# Mutating a nanobody against penicillinase repressor

The target is the penicillinase repressor of Pedobacter sp. BMA.

Target sequence: MLKNKFNRIEMQILEALWIQENLLSRDILENVNSSKIAYSTLSMSLRLLENKGFISHRKVNNAFHYYAILKKEDYLVSLIKGILDGHFSSNQDELINYIH

Starting nanobody (both chains are numbered sequentially): DVQLVESGGGLVQPGGSLRLSCAASGRTFSTRPMGWFRQAPGKEREFVVAILSGGYTIDAVSLEGRFTISRDNAKNTVYLQINSLRPEDTAVYYCASTGGLVPYSLSSSEGYAYWGQGTLVTVSS

Folding the sequences together gives this model.
Amino acid sequence: MLKNKFNRIEMQILEALWIQENLLSRDILENVNSSKIAYSTLSMSLRLLENKGFISHRKVNNAFHYYAILKKEDYLVSLIKGILDGHFSSNQDELINYIH
Amino acid sequence: DVQLVESGGGLVQPGGSLRLSCAASGRTFSTRPMGWFRQAPGKEREFVVAILSGGYTIDAVSLEGRFTISRDNAKNTVYLQINSLRPEDTAVYYCASTGGLVPYSLSSSEGYAYWGQGTLVTVSS
């Protein structure tokens, strides 16, 4: 079974950082589709993603600028691997045959 | 910024298992993604697996899960467990680390700034 690794807020953070590197936390807040979330909720989500190694930051002019460590391509490959392992016995040819 | 030394290569029989080690020196190992690549004779270097600092792994789809990466941040060491060895796994295996930035996909060699010298794995026929 394919499992979504990230909740909605985490996914929106990653998608924002896949489009534009070096975002301040307030810039990320503006980009999150559920923009009604509190800053503290965003800060916790950023911390969790960073602790797991999916994003990082650098300090520029006394502010944290975030960037993605897990790239969009790496995430998509991981989803494909999950489908193969869960439903096609890790066999690329079975998946390819299914979608033709 | 980081020096990487692979070890554990050698001659193994088909169906066997082998564990490679990659010792890292440098002050930021625990915050960096690490990867394993391999290069068979006459072939281009290919991605095997990568691991993020928090333990999330990215596997090459074509290798059917026979390769498992792990890391021990206390020892500044990354491991590659290779199971069910086949003659086509014969290659020089390279450990790699990102730089301070990660501008590219972790499955691409361009995403890595530091490389070890490699360790040879030979699977006898």

All structures and binding outcomes here are computational predictions, and none comes from an assay.

Step 1. The nanobody's Gly100 is changed to Leu and Ser105 to Asn. The predicted affinity of this variant, set against the starting design, comes out far behind. Both original residues lie in CDR3, where the Gly100 backbone hydrogen-bonds to target Tyr67 and Ser105 to target Asp74. The variant cannot be placed reliably on the target. Either larger side chain may crowd the loop, and the starting design remains the running best.

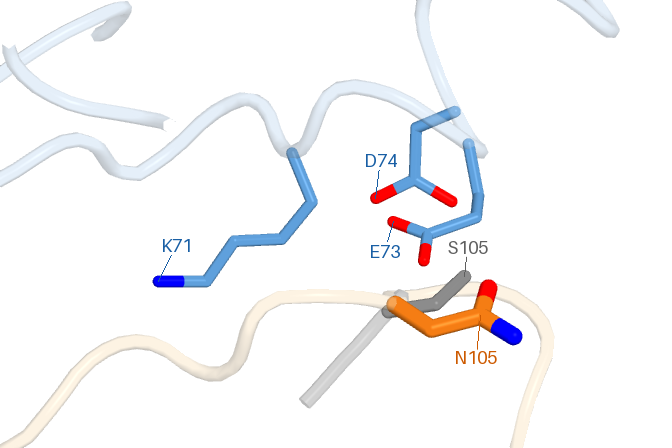
Ser105 to Asn, overlaid on the earlier pose near target Lys71, Glu73 and Asp74, with the old side chain gray, the new one orange and target residues blue. Here and below, any dashes link polar atoms that lie close in one sampled model; the text goes by what most predictions agree on, which may be fewer bonds.

Step 2. With Tyr56 to Phe and Ser105 to Arg, interaction with the target is predicted to be strongly disfavoured. Tyr56, in CDR2, rests against target Lys5, Phe54 and Leu70 and hydrogen-bonds to Ser78. Phe keeps the ring but lacks the hydroxyl, while Arg, though opposite in charge to target Asp74, may be too long to replace serine. No dependable binding mode emerges, and the two effects cannot be separated.

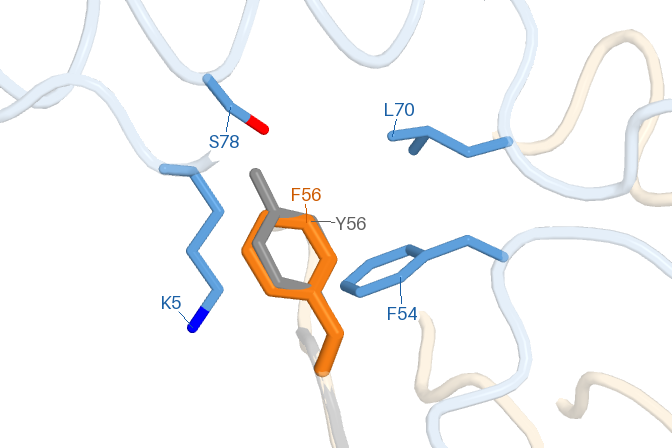
Tyr56 to Phe, overlaid on the earlier pose with target Lys5, Phe54, Leu70 and Ser78.

Step 3. Leu52 becomes Ile and Pro103 becomes Val. Of the running best and this variant, neither is the clearly better binder in the model. In CDR2, Leu52 lies against target Phe54, Ile69 and Leu70, whereas Ile meets Gly53 and Phe54. CDR3 position 103 only grazes target Lys71 with either residue, and the bond from Gly100 to target Tyr67 disappears. The hydrophobic patch seems to tolerate some rearrangement, but the mutations are not kept.

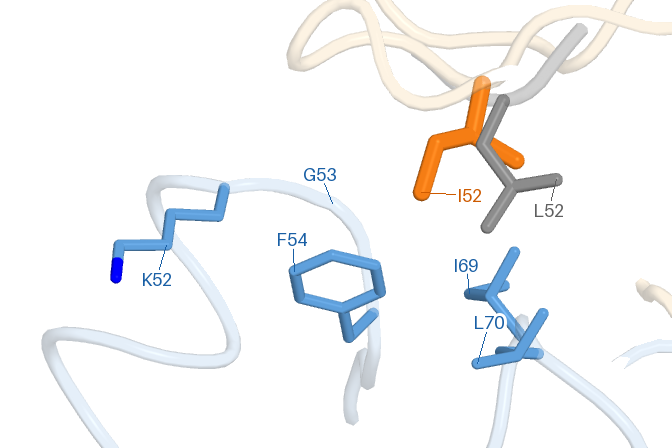
Leu52 to Ile, with target Lys52, Gly53, Phe54, Ile69 and Leu70.

Step 4. Asp59 is changed to Ser, and the model suggests that this greatly hinders recognition of the target. This CDR2 aspartate makes only marginal contact with target Val77 and Lys81, yet without it the complex becomes uncertain. The contacts alone do not explain so large an effect. One possibility is that a negative charge near the target's lysine helps to orient the nanobody.

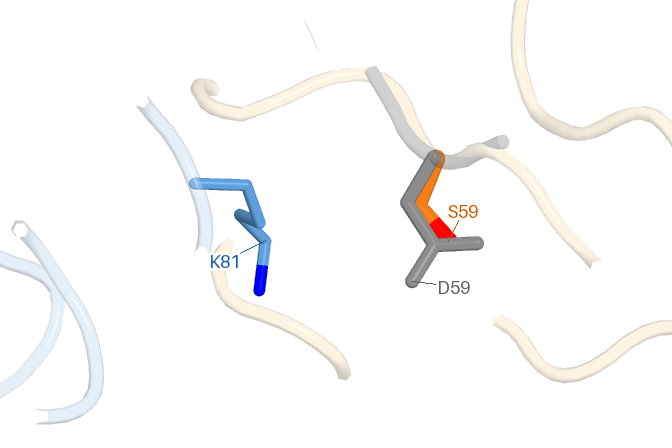
Asp59 to Ser, overlaid on the earlier pose beside target Lys81.

Step 5. Ile58 to His is combined with Ser107 to Arg. By the model's reckoning, the variant is a much weaker binder than the running best. Ile58 in CDR2 leans on the target helix at Asp74, and the backbone of Ser107 in CDR3 hydrogen-bonds to the same residue. Bringing a polar ring and a long charged chain to this spot may overfill it, although the predicted pose is too uncertain to show a clash.

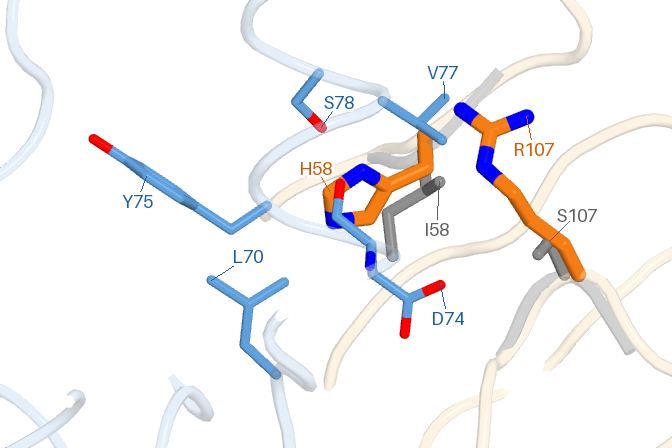
Ile58 to His and Ser107 to Arg, overlaid on the earlier pose with target Leu70, Asp74, Tyr75, Val77 and Ser78.

Step 6. Tyr56 becomes Asp and Ser105 becomes Gly. The computed affinity falls far behind that of the running best, with no trustworthy pose. Asp puts a charge where the ring covered target Phe54 and Leu70, and Gly removes the hydroxyl available to target Asp74. Either loss could account for the result.

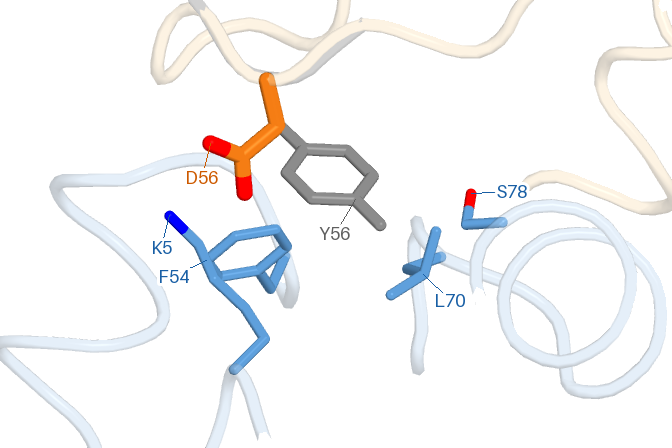
Tyr56 to Asp, overlaid on the earlier pose with target Lys5, Phe54, Leu70 and Ser78.

Step 7. Under Ser105 to Ile and Ser107 to Asn, binding is expected to be heavily disfavoured. Both serines hydrogen-bond to target Asp74, Ser107 through its backbone. Ile has no side-chain donor to offer a carboxylate, and Asn needs more room than serine. The model finds no convincing arrangement for the complex.

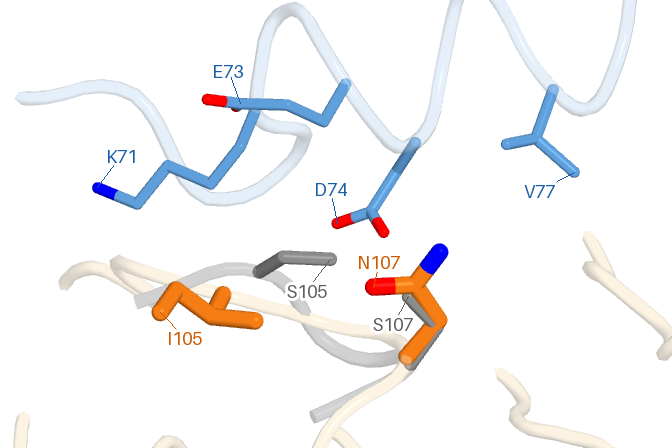
Ser105 to Ile and Ser107 to Asn, overlaid on the earlier pose near target Lys71, Glu73, Asp74 and Val77.

Step 8. Ser105 is changed to Tyr and Ser107 to Lys. Between this variant and the running best, the better predicted binder is the running best, by a wide margin. Tyr carries a hydroxyl and Lys a positive charge, both in principle suited to target Asp74, but the variant has no well-defined pose. These groups probably sit too far from the backbone to reproduce the serines' close approach.

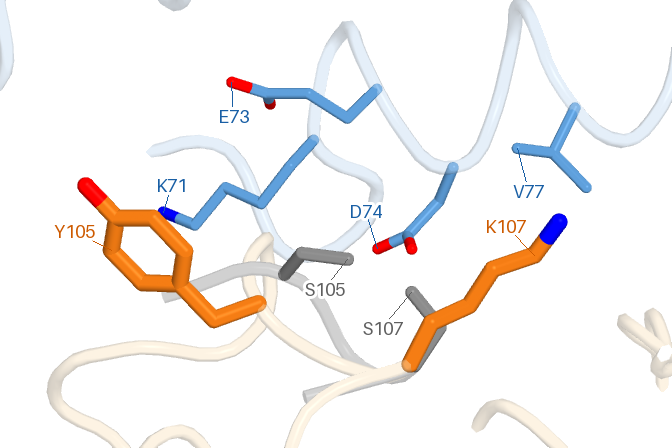
Ser105 to Tyr and Ser107 to Lys, overlaid on the earlier pose near target Lys71, Glu73, Asp74 and Val77.

Step 9. Pro33 to Met is paired with Val102 to Gly, and the model suggests that the pair severely hinders recognition. Pro33 in CDR1 just brushes target Ile69. Val102 in CDR3 presses against that residue and makes a backbone hydrogen bond to target Lys71. Gly gives up the hydrophobic contact, and both mutations could loosen their loops, which may be why the variant's placement is unreliable.

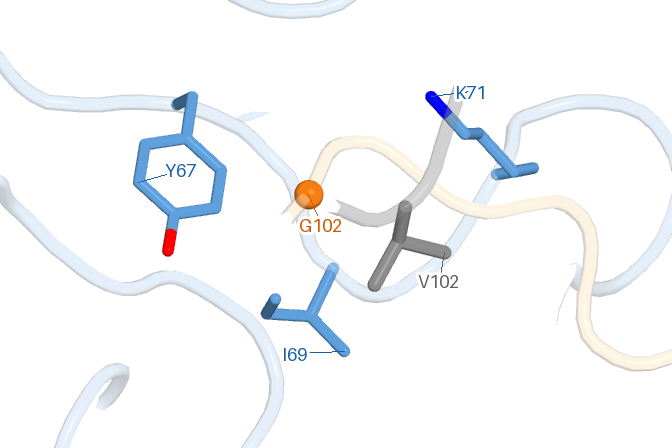
Val102 to Gly, with target Tyr67, Ile69 and Lys71.

Step 10. Ile58 alone is changed to Gln. The variant is computed to be a far weaker binder than the running best and has no credible pose. Here the loss can be assigned to one position. The contact with the target helix at Asp74 appears to need a compact, branched, nonpolar side chain, even though the target residue itself is charged.

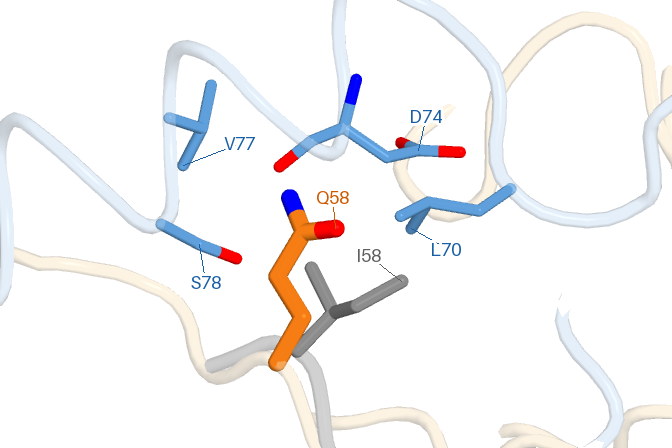
Ile58 to Gln, overlaid on the earlier pose with target Leu70, Asp74, Val77 and Ser78.

Step 11. With Ile58 to Met and Ser107 to Ala, predicted affinity comes out well behind the running best, and the binding mode is unresolved. Met is nonpolar but longer and more flexible than Ile, so it may fit less snugly against target Asp74. Ala could retain the backbone bond to that aspartate but lacks a hydroxyl. Neither mutation can be blamed alone.

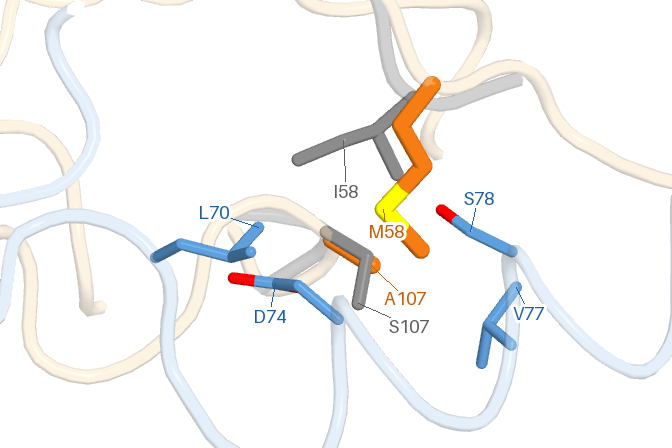
Ile58 to Met and Ser107 to Ala, overlaid on the earlier pose with target Leu70, Asp74, Val77 and Ser78.

Step 12. When Tyr104 is changed to Gly, interaction with the target is predicted to be favoured. This CDR3 position only skims target Lys71, before and after. The new contact is elsewhere, as the nanobody's Asp59 settles against target Lys81. Removing a bulky ring and freeing the backbone may let the nanobody seat itself better, though the local contacts do not show how. This variant becomes the running best.

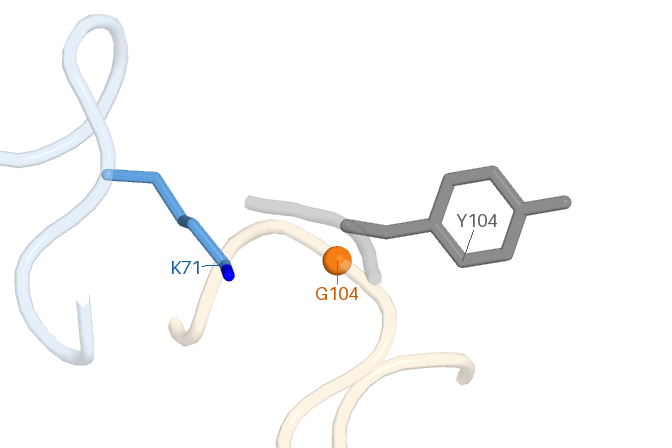
Tyr104 to Gly, beside target Lys71.

Step 13. Ser53 becomes Gln and Leu106 becomes His. Of this variant and the running best, the model makes the running best the better binder. In CDR2, Ser53 lightly touches target Lys52 and Gly53, while Gln lies against Gly53 and Ile69. In CDR3, His106 keeps the backbone bond to target Asp74, adds a side-chain bond to it and reaches Ile69. Framework Val61 also meets target Ile80. However, the nanobody's Leu52 leaves target Phe54, and Gly54 and Gly100 lose their backbone bonds to target Lys52 and Tyr67. The new contacts seem not to repay the disturbance.

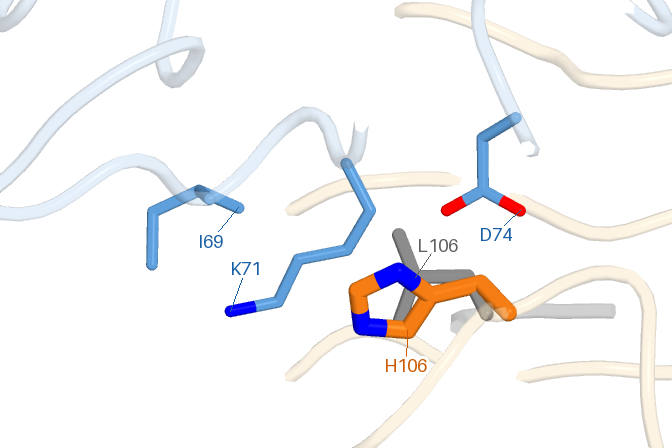
Leu106 to His, with target Ile69, Lys71 and Asp74.

Step 14. Asp59 to Glu is combined with Ser107 to Thr, and the model suggests that together they enhance recognition. Glu59 keeps the contact with target Lys81 and, with its extra methylene, forms a salt bridge to Lys3, although it also nears the like-charged Asp85. Ser107 hydrogen-bonded to target Asp74; Thr does so through its backbone and also touches Val77.

Nearby, the nanobody's Thr57 bonds to target Lys3, Ile58 reaches Val77 and Val61 meets Ile80. Leu52 loses target Ile69, and Gly100 loses its bond to target Tyr67. Broader coverage of the helix and the contacts with Lys3 plausibly outweigh these losses. Both mutations enter the running best, with no way to divide the credit.

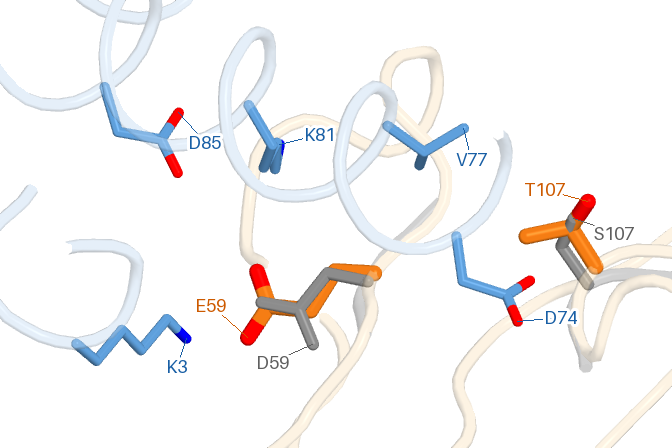
Asp59 to Glu and Ser107 to Thr, with target Lys3, Asp74, Val77, Lys81 and Asp85.

Step 15. Ile58 is changed to Arg, giving what the model reckons a much weaker binder than the running best. Ile58 by now nestles among target Leu70, Asp74 and Val77. Arg might pair with the aspartate, but it yields no reliable pose. As with Gln, a long polar chain seems ill suited to this largely nonpolar site.

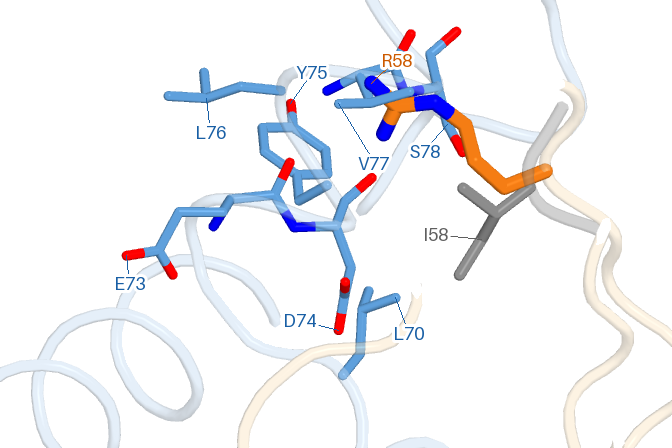
Ile58 to Arg, overlaid on the earlier pose with target Leu70 and Glu73 through Ser78.

Step 16. Gly54 becomes Ser and Glu110 becomes Ser. The expected affinity drops far below that of the running best, and the pose is in doubt. Gly54 in CDR2 makes a backbone-to-backbone hydrogen bond with target Lys52, an approach that may leave no room for a side chain. Glu110 in CDR3 has no persistent target contact. Position 54 is thus the likelier cause, though Glu110 could support the loop's shape.

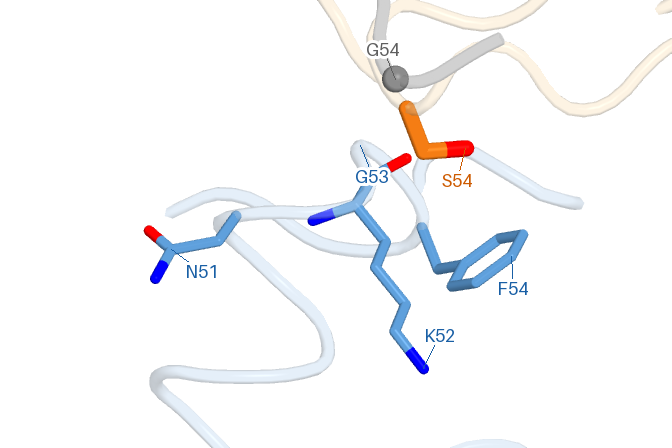
Gly54 to Ser, overlaid on the earlier pose with target Asn51, Lys52, Gly53 and Phe54.

Step 17. With Leu101 to Arg and Gly111 to Ala, both in CDR3, interaction with the target is predicted to be favoured. Leu101 grazes target Arg58 and Tyr67, and Arg101 grazes only Arg58. Position 111 makes no lasting contact in either form, and Thr107 loses its contacts with target Asp74 and Val77. The contacts therefore do not explain the gain. Arg may suit an exposed position better, or Ala may steady the loop. Both mutations are kept.

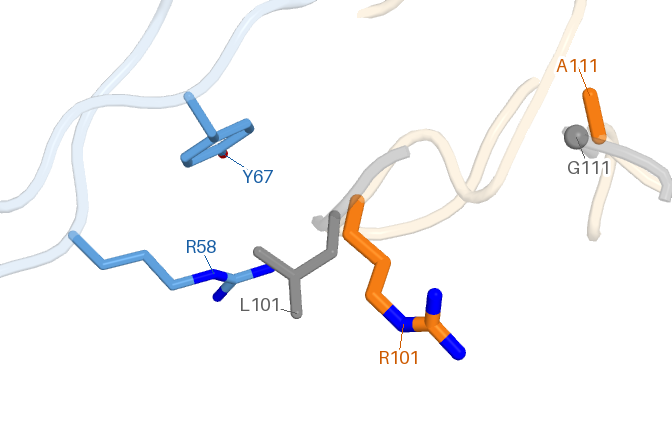
Leu101 to Arg, from the variant that also carries Gly111 to Ala, with target Arg58 and Tyr67.

The best design overall carries Asp59 to Glu, Leu101 to Arg, Tyr104 to Gly, Ser107 to Thr and Gly111 to Ala. It is predicted to bind far better than the starting nanobody, and its interface is modelled with confidence.

Final sequence: DVQLVESGGGLVQPGGSLRLSCAASGRTFSTRPMGWFRQAPGKEREFVVAILSGGYTIEAVSLEGRFTISRDNAKNTVYLQINSLRPEDTAVYYCASTGGRVPGSLTSSEAYAYWGQGTLVTVSS

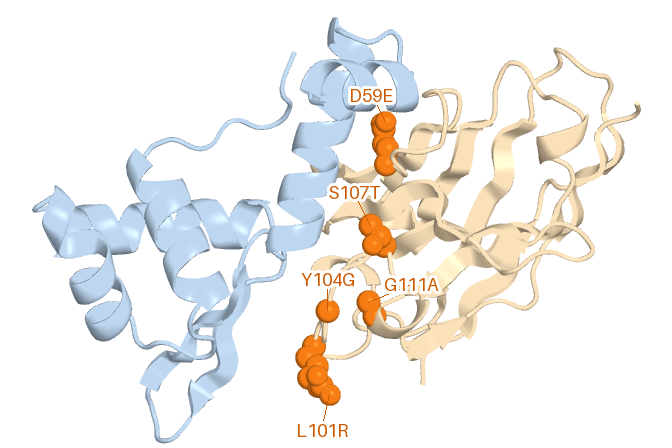
The final complex, with the target pale blue, the nanobody pale orange and the side chains that differ from the start as orange spheres.

The predictions favour a binder that covers the target's hydrophobic loop residues and the adjoining helix. In CDR2, this means an aliphatic residue at 52 and Tyr at 56 over target Phe54 and Leu70, Gly54 bonded to the backbone of target Lys52, and Ile58 against target Asp74 and Val77. An acidic residue is favoured at 59, beside target Lys81, although the salt bridge to Lys3 does not persist in the final model. Framework Val61 and Leu63 extend the interface to target Ile80, Gln92 and Lys81.

In CDR3, Val102 holds target Ile69 and Lys71, while Ser105 and the Leu106 backbone hydrogen-bond to target Asp74. Gly is preferred to Tyr at 104, and a small hydroxyl-bearing residue suits 107. The bond from Gly100 to target Tyr67 appears dispensable.

The predictions argue against long or polar side chains at 58 and against Ser in place of the acid at 59. They also caution against replacing Gly54, Tyr56, Val102 or Ser105, or putting a long basic residue at 107, though that evidence comes only from paired mutations. Around target Asp74, close fit appears to matter more than an opposite charge.